A binder that covers a mixed protein surface has to bury nonpolar side chains without stranding the polar and charged groups among them, which give up their water when the partners meet. The DUF4440 domain-containing protein from Parafilimonas posed this problem at a site built from helix, strand and loop. All structures and binding outcomes described here were computed predictions, not measurements.

The target sequence was: MKIVHASLILLLFTACSSPDKNTSAAIATNTDEAAIKQAVDNAYKSLGFSAGTQPAFDSIQYAFIPQAQLINFIADTAQILSIGDFVKAYKNYVETSKVQSFSEEEIYGRTDQYGKIAQRISSYKTYINRTDMPAERGVNSFQLIKTKDGWKVSSIIWDIESKNLPIPRTYLLQ

The starting design, a minibinder of 75 residues, was: EDDPSAILSRLLDALKRALDDDDDGDGDPLEDDDDLERFRLRAKRALAFFYLYYAKKNGDSPKLKEVKEVLERLN

Structure prediction before any mutation:
């Protein structure tokens, strides 16, 4: 029995050798999802630093394409930043608020992929100056593209959990 | 209404009201010490990001003194 997909090259190789009747397609799909999740995790990790260190400000941009847009809401107004302007704003925040440590990580995420495009809805928590309690939770809407250097973020839009905007359980469960 | 100076003023006024209401001890959204800490951290970040967005659009900010006053209350 052969798995028939759009890729003729993969069908030719499977037709020649393996008696394994379980599908290889699930393994290939999991590989792409893992790479997309890793790209999102790299974006979160790029902001992080431990007490007594400095953020790698010049490295944040490498999780993104150069044209990336980052969008959030301040006083019900969308703020649209380039990746360069986002890095400047983050540096200003760290310096003016004397942030001693910062970490941000995904709670749970779901990926949709079609060829070279992907999206990931990714709930997150942010730790600032302490590790025992998050300063913030929210939801990122990631758009990603596959480049010659791997998956990169093309845009992020996010909003922040509040009493009037709880994160739905389906965005928190594994 | 989309004027960045007006948006910054509304943000500052909302933060001042939240800080003033917490001082009155009304038991509303800033009742828990952890809730107050989270509010202060988020407010400082919002000011730092929006101030730079505003300054990029408009040059020097005439609001810098007011921003510094609110940041001091948030610390």
């Amino acid at each position: 029995m052969k798995i028939v997909h759009a890729s003729l090259i993969l069908l030719l190789f499977t037709a020649c050798s393996s008696p394994d009747k379980n599908t290889s397609a699930a393994i290939a799909t999991n590989t792409d999802e893992a790479a997309i999740k890793q790209a999102v995790d790299n974006a979160y990790k790029s902001l992080g630093f431990s007490a007594g260190t400095q953020p790698a400000f010049d490295s944040i941009q490498y999780a993104f394409i150069p044209q990336a847009q980052l969008i959030n809401f301040i006083a019900d107004t969308a703020q649209i930043l380039s990746i360069g302007d986002f890095v400047k704003a983050y540096k200003n925040y760290v310096e003016t608020s004397k942030v001693q440590s910062f970490s941000e990580e995904e709670i749970y995420g779901r990926t949709d992929q079609y060829g070279k495009i992907a999206q990931r809805i990714s709930s997150y928590k942010t730790y600032i100056n302490r590790t025992d309690m998050p300063a913030e939770r929210g939801v990122n809407s990631f758009q990603l593209i596959k480049t010659k250097d791997g998956w990169k973020v093309s845009s992020i839009i996010w909003d922040i959990e509040s009493k009037n905007l709880p994160i739905p359980r389906t965005y928190l469960l594994q | 209404e989309d004027d960045p100076s007006a948006i910054l003023s509304r943000l500052l006024d909302a933060l001042k009201r939240a800080l003033d209401d917490d001082d009155d001890g009304d038991g509303d959204p800033l009742e828990d010490d952890d809730d107050l800490e989270r509010f202060r951290l988020r407010a400082k970040r919002a000011l730092a990001f929006f101030y730079l967005y505003y300054a990029k659009k408009n040059g020097d900010s005439p609001k810098l003194k007011e921003v510094k006053e609110v940041l001091e209350r948030l610390n």

The binder met the target mainly through its second helix. Each candidate was made from the best design so far, called the template, and was compared with it.

The first candidate combined L11V, R45N and Y53R. The binder's Leu11 had grazed the target's Ile74, Arg45 had lain against Tyr93 while forming a salt bridge with Glu136, and Tyr53 had rested on Gln79. For this binder, the mutations were predicted to hinder binding. The model could not place the candidate reliably, and the loss could not be assigned to any one change.

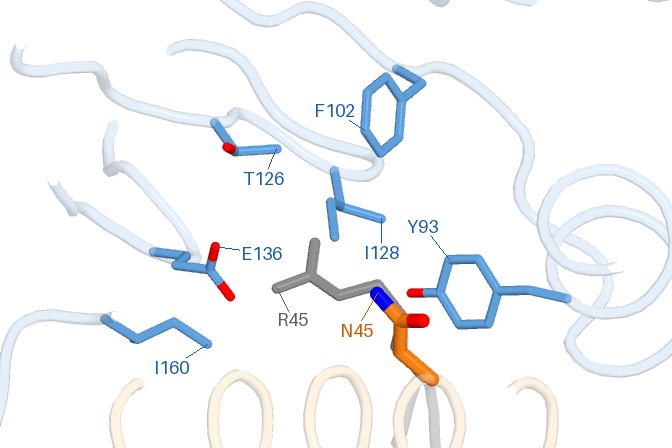
R45N is shown near the target's Tyr93, Ile128 and Glu136, with the old side chain gray, the new one orange and target residues blue. Throughout, dashed lines are the polar contacts of just the one model drawn; the text follows the consensus of the predictions, so the two can differ.

R42Q altered an arginine that only brushed the target's Ala135, Glu136, Ile160 and Glu161. The mutation left a weaker predicted binder, with no dependable bound arrangement. Such light contacts explained little, although the positive charge may have been useful near the glutamates.

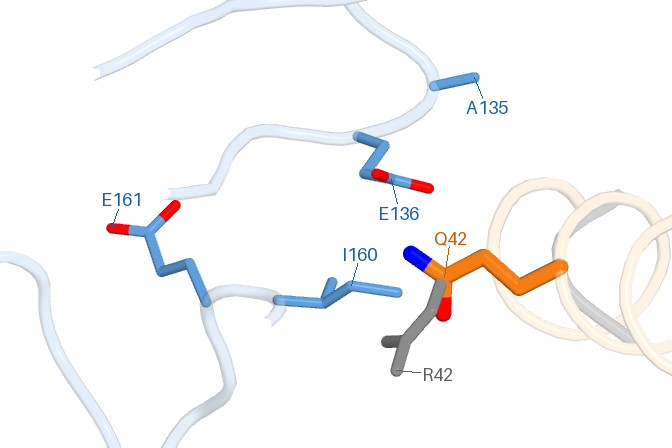
R42Q is shown with the target's Ala135, Glu136, Ile160 and Glu161.

Next came E37Q, at a glutamate just within reach of the target's Arg130. The resulting binder was predicted to be tighter than the template. Gln37 formed a hydrogen bond to Arg130, perhaps because a neutral amide could engage the arginine at a lower cost in lost hydration than a carboxylate. This candidate became the template.

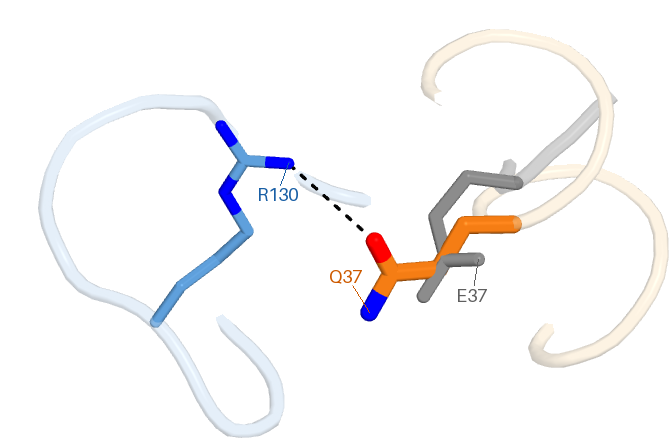
E37Q is shown with the target's Arg130.

F49W enlarged a ring that sat among the target's Leu81, Phe86, Ala89, Tyr90 and Tyr93. According to the structural model, the mutation decreased binding. Tryptophan kept Phe86 and Ala89 and reached Trp158, but gave up Leu81 and both tyrosines. The larger indole probably could not settle into the space that suited a phenyl ring.

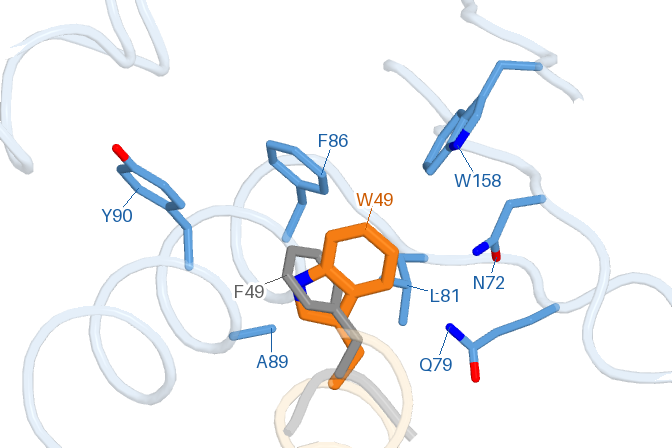
F49W is shown among the target's Leu81, Phe86, Ala89, Tyr90 and Trp158.

R45I put a branched hydrocarbon in place of the arginine that contacted the target's Tyr93 and paired with Glu136. With this mutation, the predicted hold on the target loosened greatly, and no credible complex emerged. Isoleucine cannot form a salt bridge, and in this template apparently nothing made up for the loss.

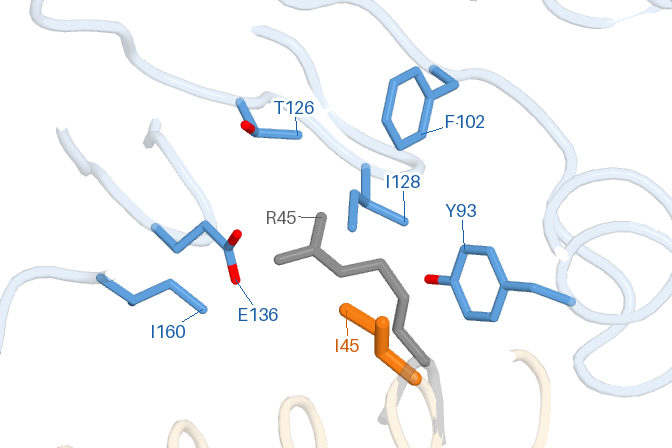
R45I is shown with the target's Tyr93, Ile128 and Glu136.

Another candidate joined R42Q, K44Q and R45I. The binder's Arg42 had skirted the target's Ala135, Glu136 and Glu161, Lys44 had leaned on Ser97, and Arg45 had engaged Tyr93 and Glu136. For this binder, the combination was predicted to hinder binding severely. Its position on the target was uncertain. Stripping so much positive charge from one helix may have mattered, but the individual effects were not separable.

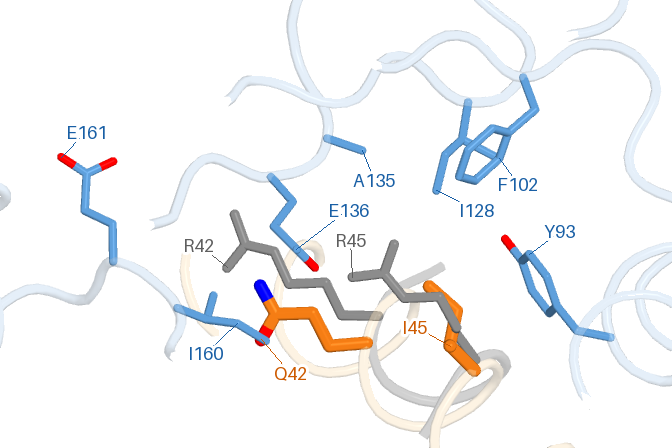
R45I and R42Q are shown with the target's Tyr93, Ala135, Glu136 and Glu161.

Q37E, K56E and P62D each introduced an acid. The binder's Gln37 had been hydrogen-bonded to the target's Arg130, Lys56 had formed a salt bridge with Asp85, and Pro62 had no lasting contact. Together they left the binder weaker in the prediction. Glu37 made a salt bridge with Arg130 and the binder's Ala48 gained packing against Asn92, but neither Glu56 nor Asp62 engaged the target. Repulsion between Glu56 and Asp85 was a plausible cause, though the candidate also undid the earlier gain at position 37.

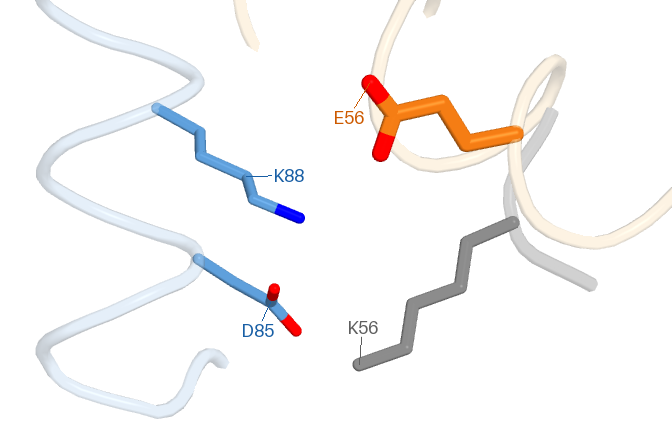
K56E is shown with the target's Asp85 and Lys88.

R42Q was then evaluated alone on the Gln37 template, where the arginine still lay at the fringe of the target's Ala135, Glu136 and Glu161. The result was a far looser predicted binder than the template, without a trustworthy placement. The size of the loss suggested a role for Arg42 beyond its sparse direct contacts.

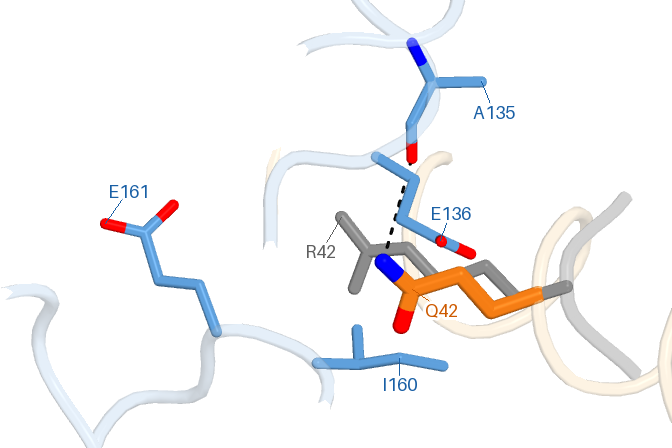
R42Q is shown beside the target's Ala135, Glu136 and Glu161.

A48G removed the methyl group from an alanine that touched the target's Tyr93 and made a backbone hydrogen bond to Asn92. According to the model, the mutation reduced binding, and the complex was poorly defined. Glycine offers no side chain for packing and makes a helix more flexible, and either effect could have contributed.

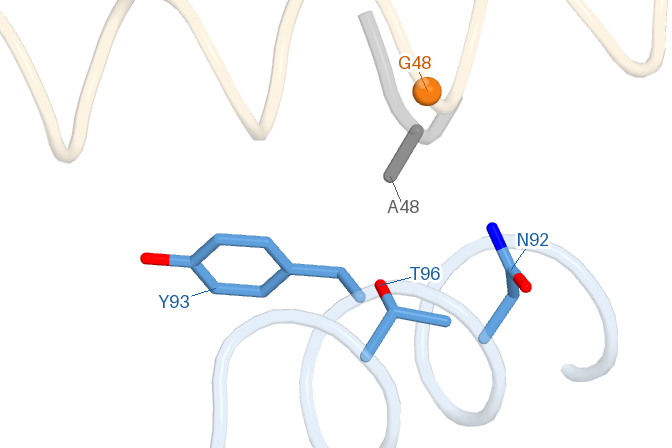
A48G is shown with the target's Asn92, Tyr93 and Thr96.

R45I, F50Y and L52T were introduced together. The binder's Arg45 had contacted the target's Tyr93 and Glu136, Phe50 had rested on Ile74, and Leu52 had covered Lys88, Ala89 and Asn92. With these mutations, the predicted hold on the target tightened. Ile45 packed against Ile74 and Tyr93, Tyr50 lay on Ala75 and Gln79, and Thr52 kept Lys88 and Ala89 while hydrogen-bonding to Asn92.

Elsewhere, the binder's Asp35 gained a salt bridge with the target's Lys163, and Leu41 reached Ala135 and Glu136. The links from Asp34 and Gln37 to Arg130 disappeared, as did that from Asp34 to Met133. Since R45I alone had been strongly unfavorable, its acceptance here probably depended on one or both of its companions. All three mutations passed into the new template.

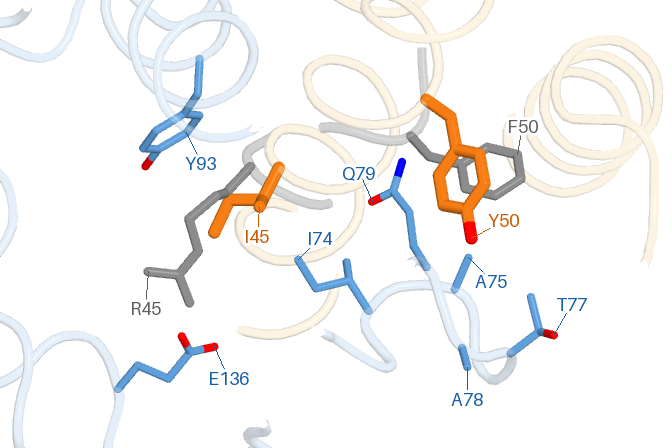
R45I and F50Y are shown with the target's Ile74, Ala75, Gln79, Tyr93 and Glu136.

K44Q neutralized a lysine that now only skimmed the target's Tyr93 and Ser97. For this binder, the mutation was expected to hinder binding. Gln44 packed against both residues, but the binder's Asp35 lost the target's Lys163, and Ile45 lost Ile74. Closer local contact seemed to come at the expense of the fit elsewhere.

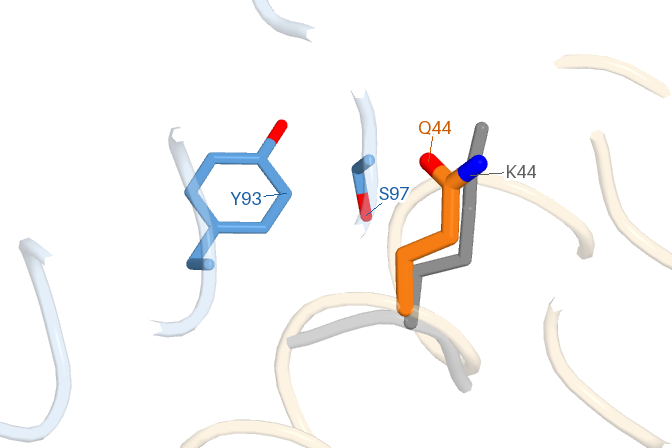
K44Q is shown with the target's Tyr93 and Ser97.

Q37E restored the original glutamate at a position that no longer had a steady partner on the target. It left a weaker predicted binder. Glu37 found no partner either, and the hydrogen bond from the binder's Thr52 to the target's Asn92 was lost. The local contacts did not explain this distant effect.

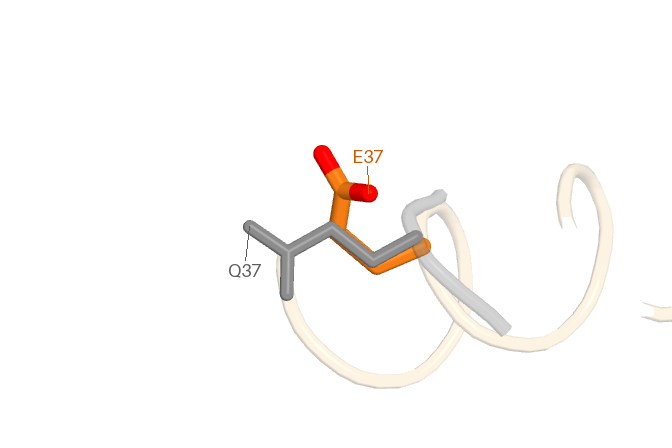
Q37E is shown with no target residue close enough to be drawn.

Y53I replaced a tyrosine that lay on the target's Gln79 and Leu81 and hydrogen-bonded to the backbone of Ile80. The resulting binder was modelled as tighter than the template. Ile53 packed against Leu81 and Asp85. A compact aliphatic group probably fitted beside the leucine well enough to outweigh the lost hydrogen bond, and this candidate became the template.

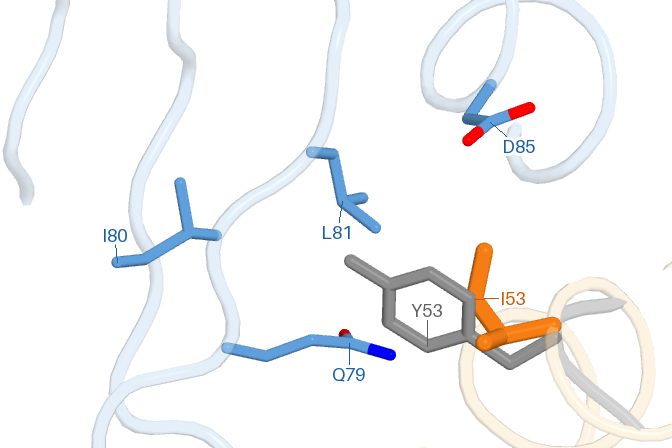
Y53I is shown with the target's Gln79, Ile80, Leu81 and Asp85.

R42Q was applied to this template, in which the arginine donated a hydrogen bond to the backbone of the target's Ile74. According to the model, the mutation decreased binding. Gln42 made only glancing contact with Ile74, Glu136 and Ile160. The shorter, neutral side chain apparently replaced neither the reach nor the charge of arginine.

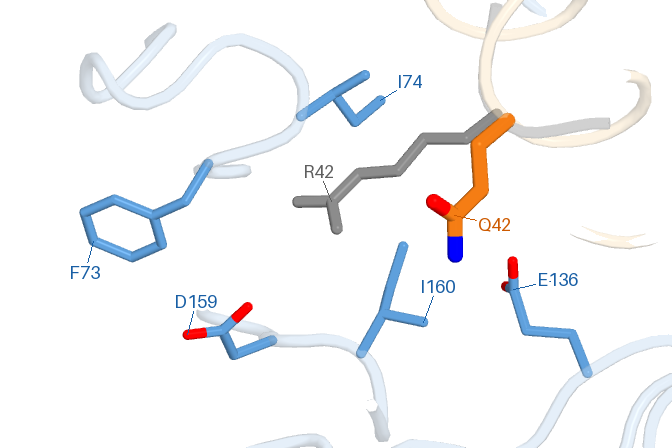
R42Q is shown with the target's Ile74, Glu136 and Ile160.

Y50F removed only the hydroxyl from the ring resting on the target's Ala75 and Gln79. With this mutation, the computed hold loosened sharply. Phe50 kept the same neighbors, yet backbone hydrogen bonds from the binder's Ala48 to the target's Asn92, and from Phe49 to Gln79, were lost. The hydroxyl had no identified bonding partner, so it may have acted indirectly on the seating of the helix. This isolated Tyr50 as important to the template.

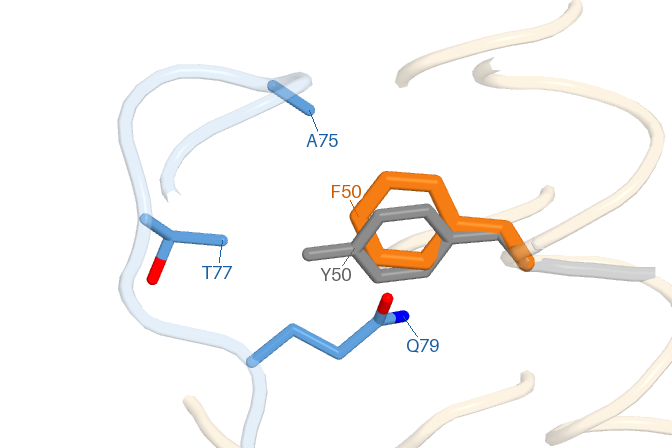
Y50F is shown with the target's Ala75, Thr77 and Gln79.

A48V added bulk where alanine fitted against the target's Asn92 and Tyr93, its backbone bonded to Asn92. For this binder, the mutation was predicted to impair binding. Val48 still touched both residues but lacked the hydrogen bond, while the binder's Leu41 lost Glu136 and Phe49 lost Ile74. As glycine had also fared worse, the space seemed best filled by a single methyl group.

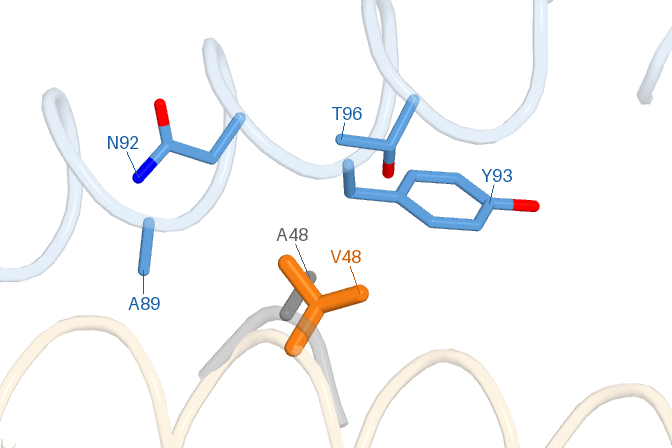
A48V is shown with the target's Ala89, Asn92, Tyr93 and Thr96.

A14K placed a lysine on the binder's first helix, where alanine had made no stable contact with the target. It left a binder predicted to be about as good as the template, which was retained. Lys14 formed a salt bridge with the target's Asp76. An ion pair at the edge of an interface often gains little, because both charges are already well solvated.

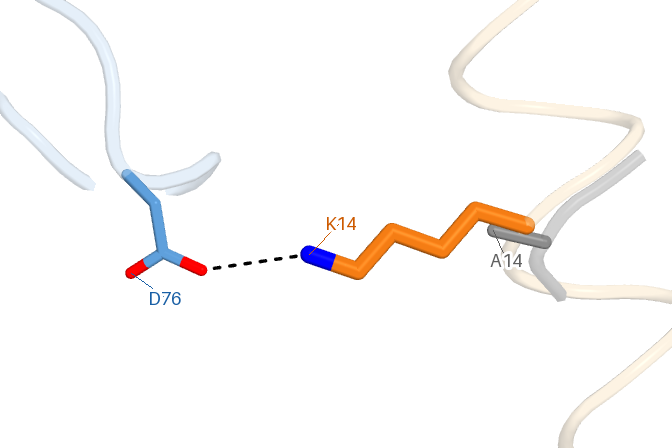
A14K is shown with the target's Asp76.

G27T, R42Q and A48V were evaluated together. The binder's Gly27 lay in a loop without steady target contact, Arg42 bonded to the backbone of the target's Ile74, and Ala48 met Asn92 and Tyr93. The resulting binder was predicted to be much looser than the template, and it shifted on the target. Thr27 remained unengaged, Gln42 bonded to the backbone of Ala135, and Val48 packed without the bond to Asn92. The binder gained contacts with the target's Arg130, Met133 and Ala135, but its Leu41 lost Glu136 and its Phe49 lost Ile74 and Leu81. R42Q and A48V had each been unfavorable alone, and their costs probably accumulated.

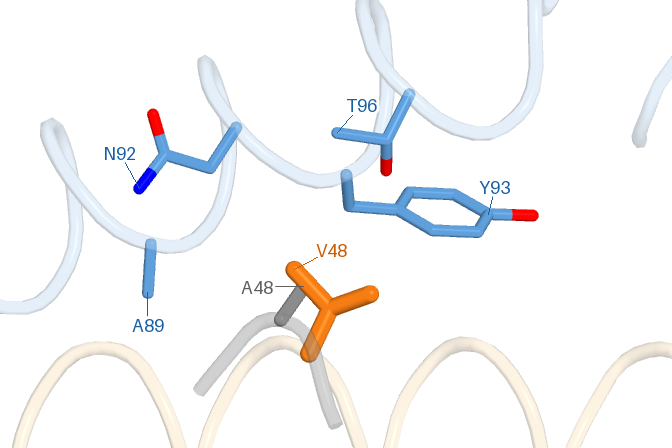
A48V is shown near the target's Asn92, Tyr93 and Thr96.

The best design overall carried E37Q, R45I, F50Y, L52T and Y53I. It was predicted to bind far better than the starting design, with a confidently modelled interface.

Its sequence was: EDDPSAILSRLLDALKRALDDDDDGDGDPLEDDDDLQRFRLRAKIALAFYYTIYAKKNGDSPKLKEVKEVLERLN

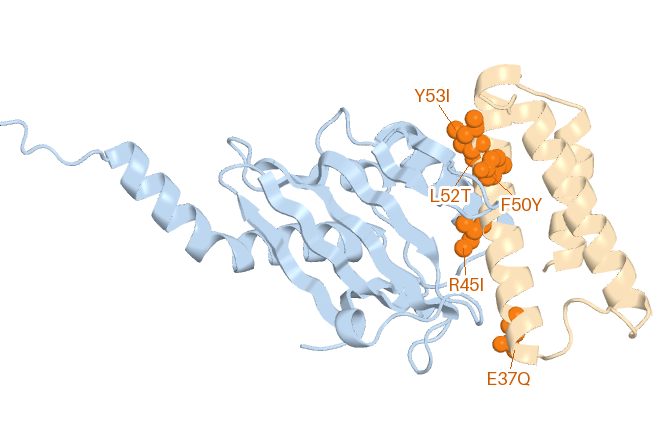
The whole final complex is shown with the target pale blue, the binder pale orange and the side chains that differ from the start as orange spheres.

For this target, the predictions favored a helix with a closely fitted nonpolar center. The binder's Phe49 sat among the target's Ile74, Leu81, Phe86, Ala89 and Trp158, with Ala48 against Asn92 and Tyr93, Ile53 on Leu81, and Leu41 on Ile128. Position 50 called for tyrosine over Ala75 and Gln79. Ile45 on Tyr93 was favored only in the company of Tyr50 and Thr52, the latter hydrogen-bonded to Asn92.

Around that center, the predictions favored the binder's Arg42 reaching the target's Ile74 backbone, Lys44 beside Tyr93, and neutral glutamine at position 37, and they retained the pairs of Lys56 with the target's Asp85 and Asp35 with its Lys163. They argued against tryptophan at binder position 49, glycine or valine at 48, loss of the hydroxyl at 50, glutamine at 42 or 44 and, less certainly, an acid facing the target's Asp85.